# Nanobody substitutions against a Bacteroidales nucleotidyl transferase domain

The target was a polymerase nucleotidyl transferase domain-containing protein from Bacteroidales, possibly a single domain of it. The binder was a 119-residue nanobody.

Target sequence: MQMRKDDILISLRALIKQVMPAGTKVFLFGLQARGDVHDESDWDILILLDKEKITSADFDTYAYPLVDLGWQFGEYFSTKLYTFTEWMKRKGTPFFKNVELDAIELELR

Starting nanobody: QVQLVESGGGLVQAGGSLRLSCAASGITDSIKFMGWYRQAPGKERELVAGIEVDDSTTYYADSVKGRFTISRDNAKNTVYLQMNSLKPEDTAVYYCAAMVPRRKRSQYWGQGTQVTVSS

In silico complex, binder last:
């Protein structure tokens, strides 16, 4: 369990480094971020892009590879995509507050 | 606990169209993702298109973008793949896939449907 989660995180961080442009922030949130994991828990991933608007091409470029990686591990990476500006407009919503409480930034070393 | 039944494959000339269907039955209320994968002889299985059940967000491989459209009928737990402007390179067995994130991770696959695109 823990060894498998570590392997998944290593692969996820490597893919993020390969795919995401400079200035992008990627977070893990929800049950996986808190460590309150049941085997049933989704992987909740938030991507903040440094641009003015999200386009359909952005989902294909940034979300698709993560979904594909999750499937290779038998996991589902539920991916949410925002610009920084769009994300900050959600300030005060329950979703924004929940992410702020739990999120861990996925940084590569 | 989830069963996937595919239909719609066949032989078509390049430039033609096909529509694939996949009906999910069984314990379907936990499905989080549905999609289409394809596998050509000697190649790895490739995610062609997927749809998130909760918010209907869709994803496409670069090779099919603009030509293929995935959609879902929520009432029937059915996903469709509309394939337009077909190319010989699209020849493959197409598999419907569903992900149910449960205690034992459960990926469900259909039996596959052959799509053959002749030049």
């Amino acid at each position: 369990m823990q060894m498998r989660k570590d392997d998944i995180l290593i692969s996820l961080r490597a893919l993020i480094k390969q795919v995401m442009p400079a200035g992008t922030k990627v977070f893990l949130f929800g049950l996986q971020a808190r460590g309150d994991v049941h085997d049933e828990s989704d992987w909740d991933i938030l991507i903040l892009l440094d641009k003015e608007k999200i386009t359909s091409a952005d989902f294909d470029t940034y979300a698709y590879p993560l979904v594909d990686l999750g499937w290779q591990f038998g996991e589902y990476f539920s991916t949410k995509l925002y610009t920084f500006t769009e994300w900050m407009k959600r300030k005060g919503t329950p979703f924004f507050k929940n992410v702020e409480l739990d999120a861990i930034e996925l940084e590569l070393r | 606990q989830v069963q996937l039944v595919e239909s719609g494959g066949g032989l078509v000339q390049a430039g033609g169209s096909l529509r694939l269907s996949c009906a999910a039955s069984g314990i379907t209320d936990s499905i989080k993702f549905m999609g289409w994968y394809r596998q050509a002889p000697g190649k790895e299985r490739e995610l062609v298109a997927g749809i998130e059940v909760d918010d209907s967000t869709t994803y496409y491989a670069d090779s099919v973008k603009g030509r293929f459209t995935i959609s879902r009928d929520n009432a029937k737990n059915t996903v469709y793949l509309q394939m337009n402007s077909l190319k010989p390179e699209d020849t493959a067995v197409y598999y419907c896939a569903a992900m149910v994130p449960r205690r034992k991770r459960s990926q469900y696959w259909g039996q596959g449907t052959q799509v053959t695109v002749s030049s």

The target site comprised a helical face (Phe59, Asp60, Ala63, Tyr64, Val67, Asp68, Trp71), a strand (Phe77 to Lys80) and loop residues (Glu40, Asp42, Gly74 to Tyr76).

All structures and outcomes were computed, and none was checked by experiment. Each mutant was compared with its parent, the best design up to that point. Substitutions refer to the nanobody, numbered sequentially rather than by an antibody scheme.

## 1. R105N

R105N in CDR3 was predicted to be neutral, and the parent was kept. Arg105 had formed a salt bridge with target Glu75, packed against it and Gly74, and hydrogen-bonded to the Ser41 backbone. Short, uncharged asparagine cannot form that bridge, which suggests it was dispensable, although the mutant's placement was too uncertain to assign contacts.

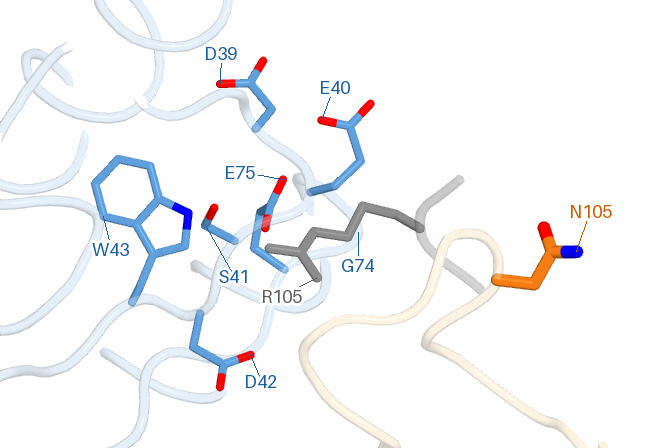
R105N near target Ser41, Gly74 and Glu75, with the old side chain gray, the new one orange and target residues blue. Each close-up shows one of several predicted models, with close polar atoms joined by dashes; the text goes by what most predictions agree on, which may be fewer bonds.

## 2. T58S

The CDR2 substitution T58S ranked higher and became the parent. Threonine and serine, which differ by a methyl group, both only grazed target Phe59 and Asp60. Elsewhere, binder Arg105 lost its packing and salt bridge with target Glu75. These contacts did not account for the gain.

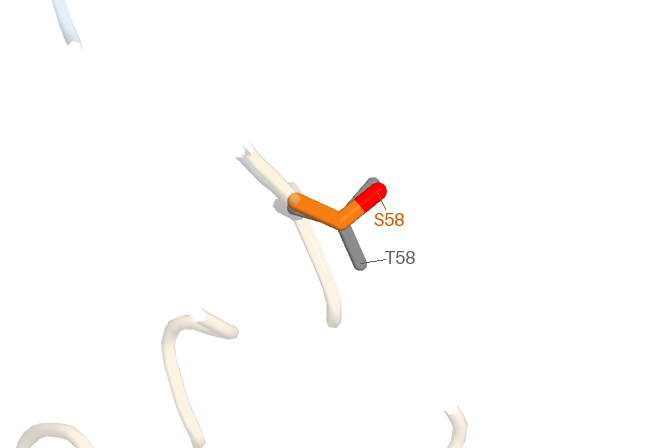
T58S, with no target residue near enough to be drawn.

## 3. Y59R

Predicted affinity decreased sharply with Y59R in CDR2. Tyr59 had lain against target Phe59, Ala63, Tyr64 and Val67, a largely nonpolar patch on the helix. The mutant could not be placed reliably. A flexible, charged arginine was probably a poor replacement for a flat ring on this surface.

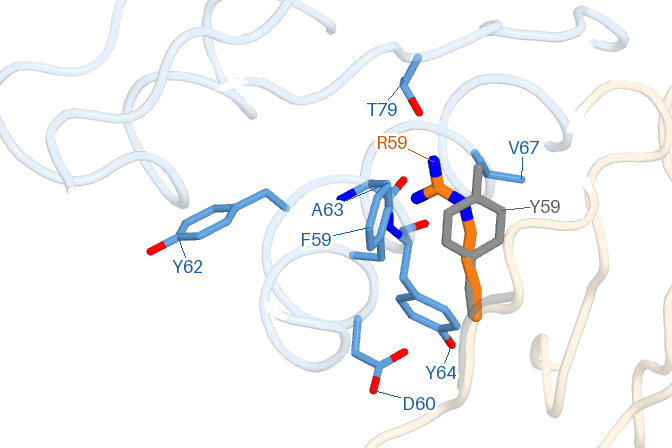
Y59R superposed on the parent's pose, beside target Phe59, Ala63, Tyr64 and Val67.

## 4. S106F

S106F in CDR3 ranked far lower than the parent. Ser106 had hydrogen-bonded to the backbone of target Gly74, and no dependable binding mode emerged for the mutant. Phenylalanine has no hydroxyl to make that bond, and its ring may also have crowded the target loop.

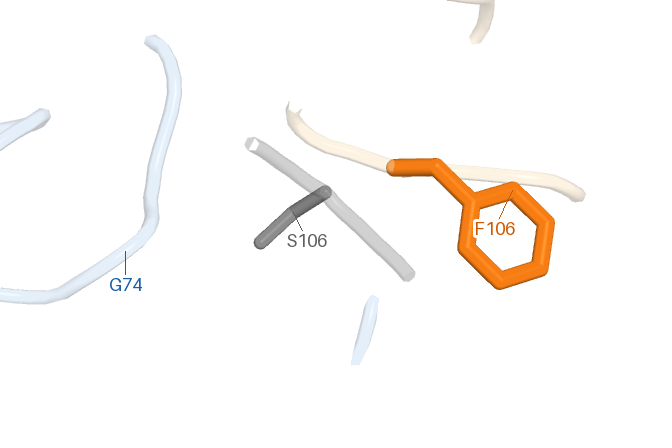
S106F next to target Gly74.

## 5. S106A

S106A was predicted to be deleterious, though less so than phenylalanine. Its position on the target was also uncertain. Alanine removes the hydroxyl without adding bulk, so the two mutants together suggested that the bond to target Gly74 mattered and that a large side chain carried an extra cost.

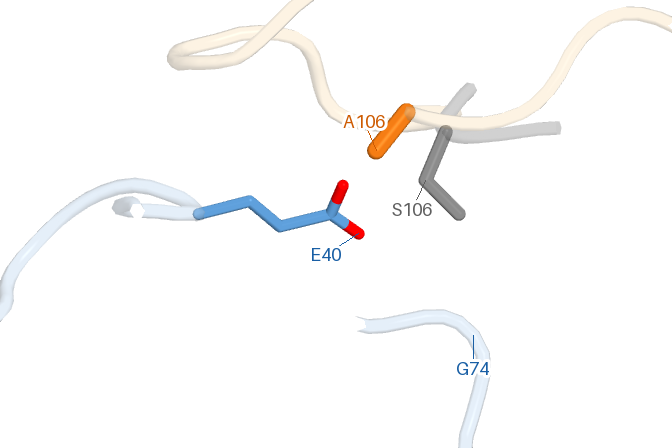
S106A with target Glu40 and Gly74.

## 6. Q107S

The CDR3 mutant Q107S was predicted to bind much worse. Gln107 had hydrogen-bonded to the backbone of target Trp71 while packing against Trp71 and Gly74. The mutant's contacts could not be read with confidence. Serine is polar but was probably too short for either role.

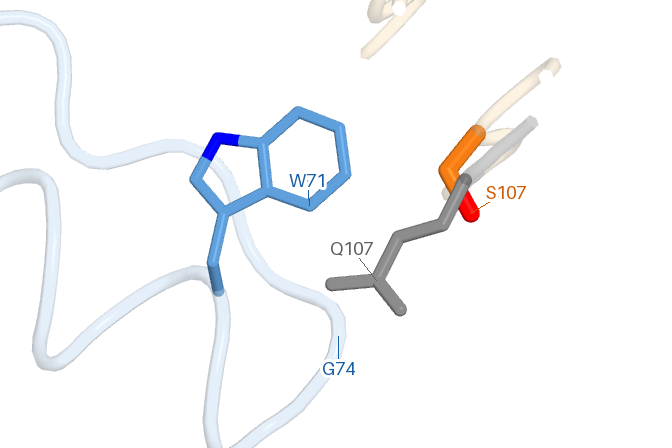
Q107S beside target Trp71 and Gly74.

## 7. R103I

R103I, also in CDR3, ranked worse. In the parent, Arg103 had packed against target Asp39 and formed both a salt bridge and a backbone-to-backbone hydrogen bond with it. Ile103 kept no consistent contact with the target. A branched hydrocarbon likely had little to offer this acidic loop.

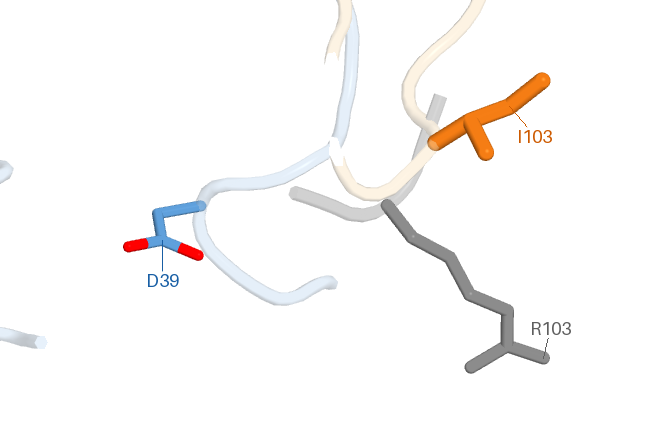
R103I near target Asp39.

## 8. P101Q

P101Q in CDR3 left the ranking about the same and was not carried forward. Pro101 had rested on target Asp42. Glutamine kept that contact, reached Glu40 and hydrogen-bonded to its backbone, while binder Glu52 gained packing on target Tyr76. Extra polar contact with this loop brought no evident benefit, perhaps because water serves such groups equally well.

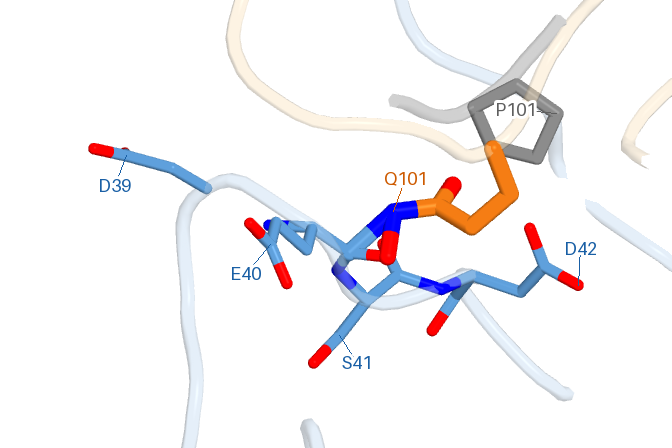
P101Q alongside target Asp39, Glu40, Ser41 and Asp42.

## 9. Q107V

With Q107V, predicted affinity decreased greatly. No reliable arrangement replaced the glutamine's contacts with target Trp71 and Gly74. Valine offers nonpolar surface, but it is short and branched, and its side chain cannot hydrogen-bond to the Trp71 backbone.

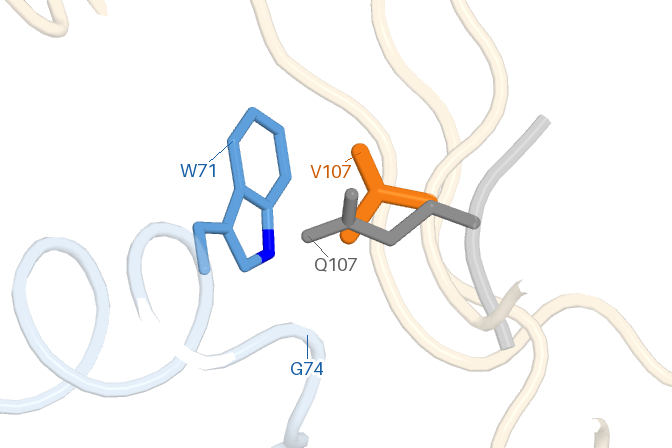
Q107V beside target Trp71 and Gly74.

## 10. Y59H

Y59H ranked far worse, and the mutant had no well-defined placement. Histidine retains an aromatic ring, but one smaller and more polar than that of Tyr59, which had covered target Phe59, Ala63, Tyr64 and Val67. Taken with arginine, this suggested a need for a broad, mostly nonpolar ring.

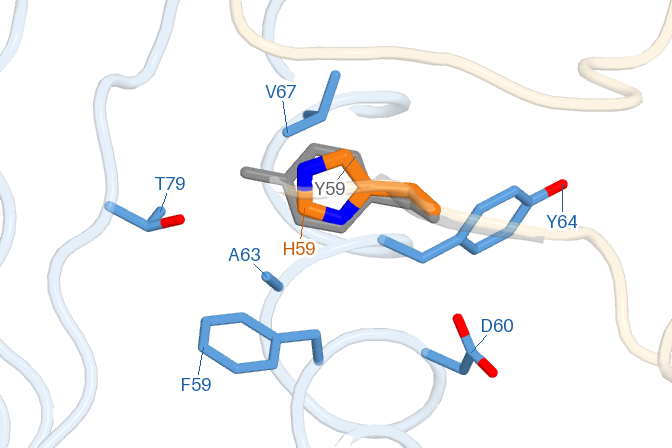
Y59H superposed on the parent's pose, beside target Phe59, Ala63, Tyr64 and Val67.

## 11. T57Y

T57Y in CDR2 was predicted to bind much better and became the parent. Thr57 had packed only on target Phe59. Tyrosine extended the packing to Ala63 and Thr79 and hydrogen-bonded to the Thr79 backbone. Its ring and hydroxyl plausibly suited a spot where nonpolar helix surface met strand backbone. Elsewhere, binder Glu52 gained packing on target Tyr76, and binder Tyr60 lost packing on target Asp60.

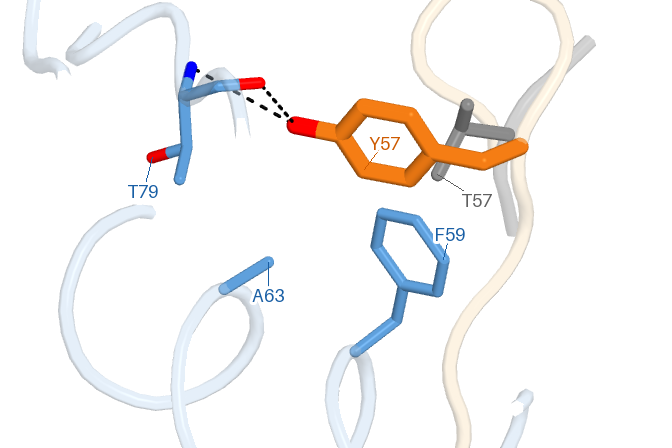
T57Y with target Phe59, Ala63 and Thr79.

## 12. Q107L

Q107L was predicted to be strongly deleterious. The parent's contacts with target Trp71 and Gly74 gave way to an uncertain binding mode. Leucine approaches glutamine in size but lacks its amide. Together with serine and valine, it suggested that the position required both reach and hydrogen bonding.

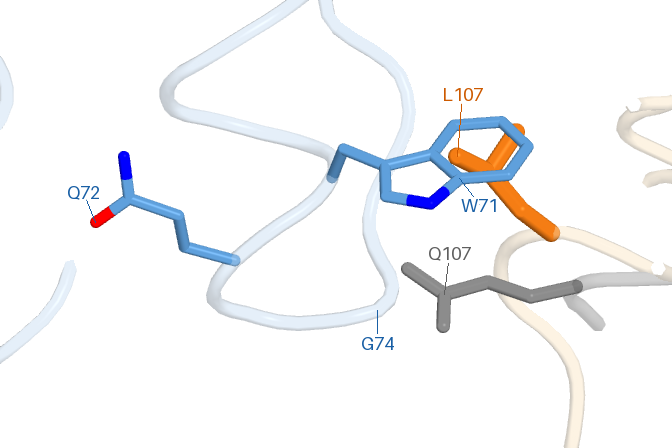
Q107L superposed on the parent's pose, near target Trp71, Gln72 and Gly74.

## 13. F33Q

Predicted affinity increased with F33Q in CDR1, and this mutant became the parent. Phe33 had packed on target Val67, Trp71 and Tyr76. Glutamine kept only the Tyr76 packing but hydrogen-bonded to Trp71 and the Phe77 backbone. Its amide may have satisfied polar groups that phenylalanine could only cover.

Other contacts shifted too. Binder Tyr60 regained packing on target Asp60, while binder Tyr57, Tyr59 and Pro101 lost packing on target Thr79, Phe59 and Asp42, respectively.

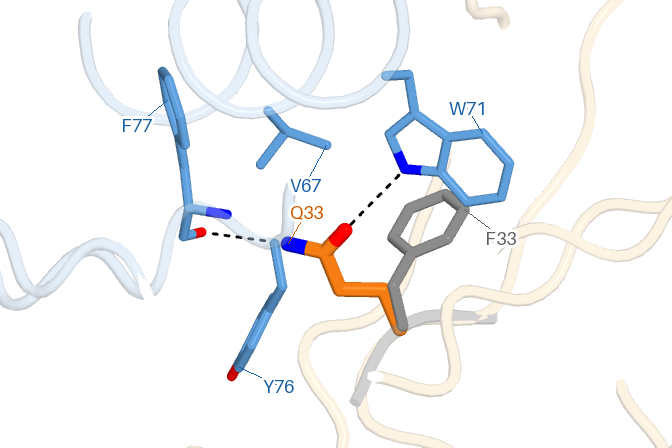
F33Q among target Val67, Trp71, Tyr76 and Phe77.

## 14. E52V

The CDR2 mutant E52V ranked much lower. Glu52 had hydrogen-bonded to target Tyr76 and packed against it, whereas valine hardly reached it. Binder Gln33 also lost its hydrogen bonds to target Trp71 and Phe77. The glutamate therefore seemed both to engage the tyrosine and to support the surrounding polar network.

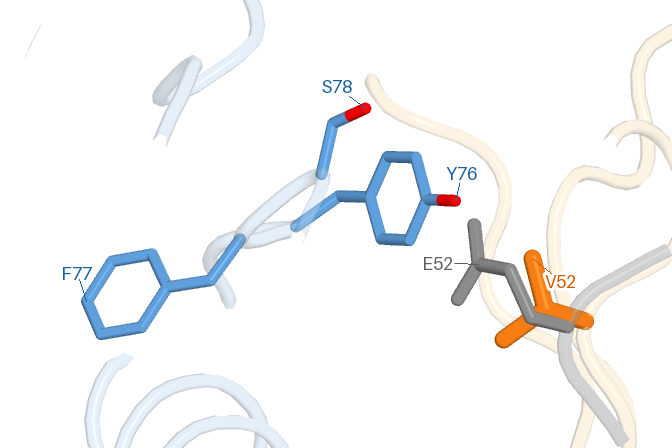
E52V near target Tyr76, Phe77 and Ser78.

## 15. Y57E

Y57E was predicted to bind worse. Glutamate retained the packing on target Phe59 but lost the tyrosine's Ala63 contact and its bond to the Thr79 backbone. Like threonine, it apparently could not span helix and strand.

Binder Glu52 also lost packing on target Tyr76, and binder Asp55 lost its salt bridge with target Lys80. New packing of binder Tyr59 on target Phe59, and of binder Arg103 on target Asp39, did not compensate.

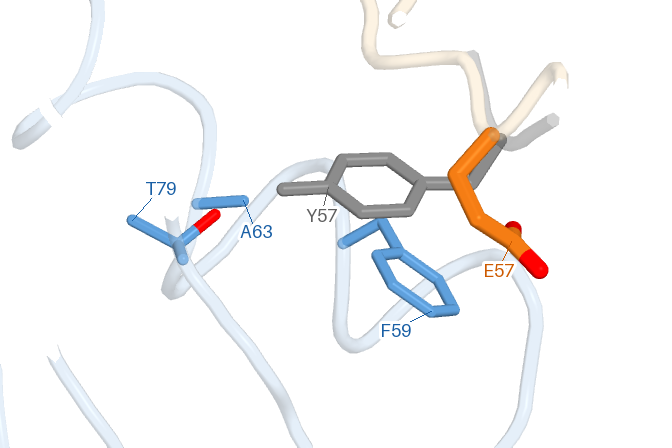
Y57E with target Phe59, Ala63 and Thr79.

## 16. S58T

The reversion S58T ranked level with the parent, so serine stayed. Both residues again made only glancing contact with target Phe59 and Asp60. The earlier advantage of serine either depended on the surrounding sequence or was not robust.

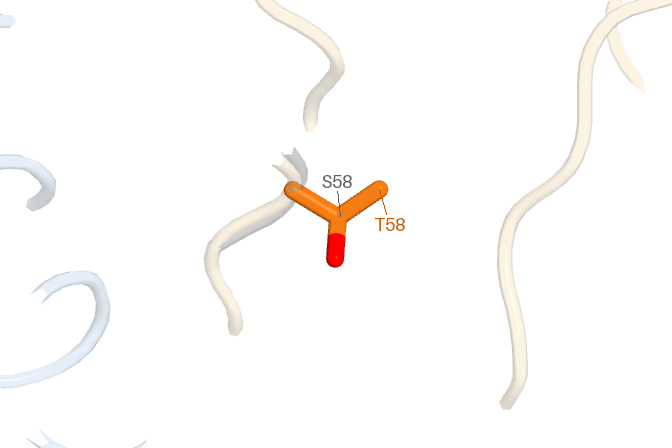
S58T, with no target residue near enough to be drawn.

## 17. R102L

Predicted affinity was essentially unchanged by R102L in CDR3, and the parent was retained. Arginine and leucine each just brushed target Glu40. Although it lay near an acidic residue, the positive charge seemed to contribute little.

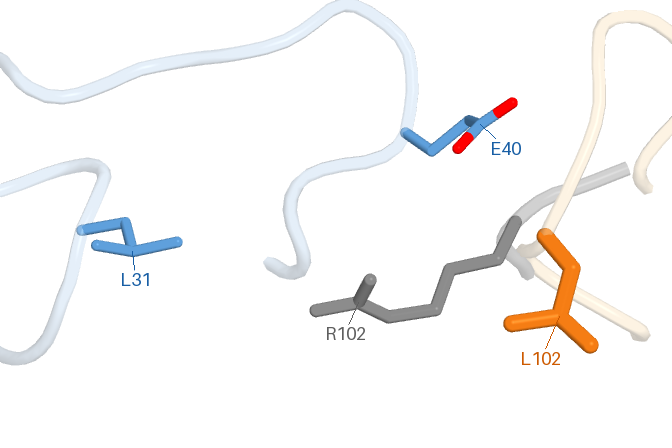
R102L with target Leu31 and Glu40.

## 18. K104N

K104N in CDR3 was predicted to be neutral and was not adopted. Lys104 had scarcely met target Glu40, whereas Asn104 hydrogen-bonded to it through its own backbone. As at position 101, an added bond to this loop did not raise the ranking.

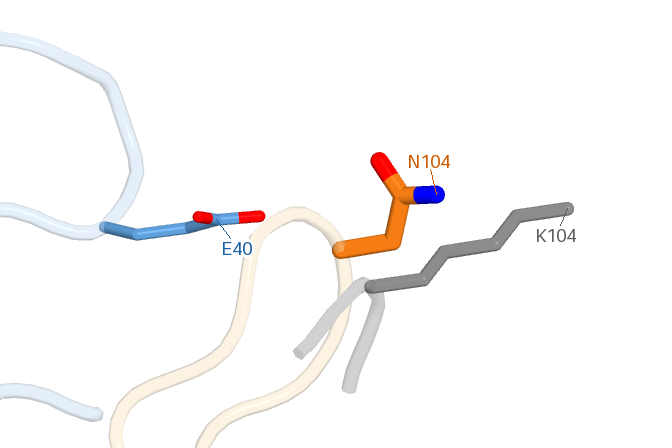
K104N next to target Glu40.

## 19. D55P

D55P in CDR2 ranked about the same, leaving the parent in place. The salt bridge from Asp55 to target Lys80 dwindled to a marginal contact with proline, and binder Gln33 lost its bond to the target Phe77 backbone. Neither interaction appeared essential, so losing the bridge probably did not explain the Y57E result.

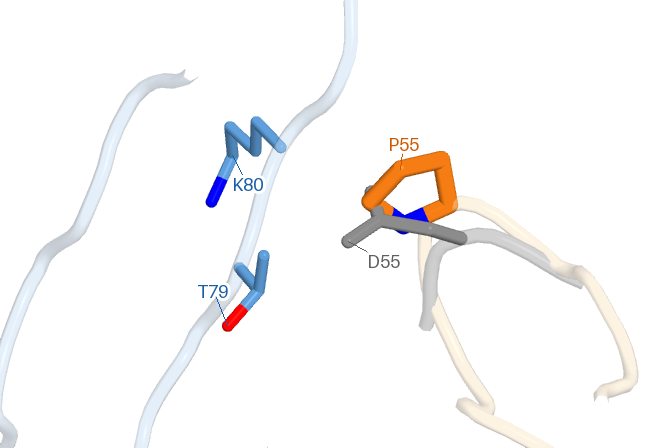
D55P near target Thr79 and Lys80.

## The best design

The best design carried F33Q, T57Y and T58S. It ranked far higher than the starting nanobody, and its interface was predicted with confidence.

Final nanobody: QVQLVESGGGLVQAGGSLRLSCAASGITDSIKQMGWYRQAPGKERELVAGIEVDDSYSYYADSVKGRFTISRDNAKNTVYLQMNSLKPEDTAVYYCAAMVPRRKRSQYWGQGTQVTVSS

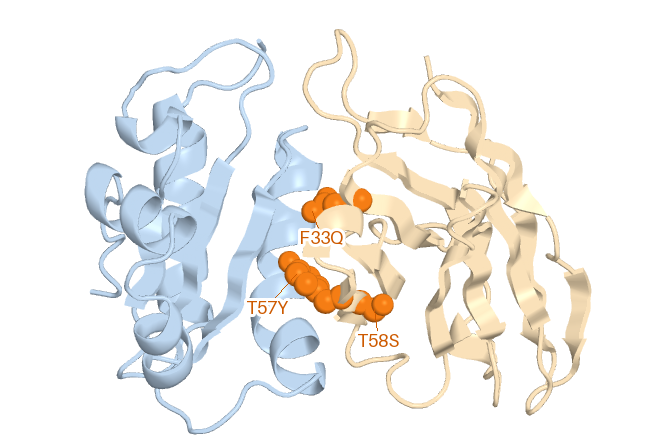
The final complex, with the target pale blue, the nanobody pale orange and side chains that differ from the start as orange spheres.

## What the predictions favor

On the target helix, the predictions favored large aromatic side chains: binder Tyr59 against target Tyr64 and Val67, and binder Tyr57 reaching from target Phe59 and Ala63 to the Thr79 backbone.

Around target Trp71, Gly74 and Tyr76, they favored hydrogen-bonding side chains of suitable length: glutamine at binder positions 33 and 107, glutamate at 52 and a small serine at 106. Binder Tyr37, Ala97, Met99 and Trp109 also packed on target Trp71, and binder Leu47, Tyr60, Ala61 and Lys65 lined the helix, but none of these was varied.

The choices to avoid were charged or smaller residues at binder positions 57 and 59, nonpolar replacements at 52, 106 and 107, and a short polar residue at 107. Arginine was preferred to isoleucine at 103, beside the target's acidic loop. Positions 55, 101, 102, 104 and 105 each tolerated the one substitution tried, and the preference for serine at 58 remained uncertain.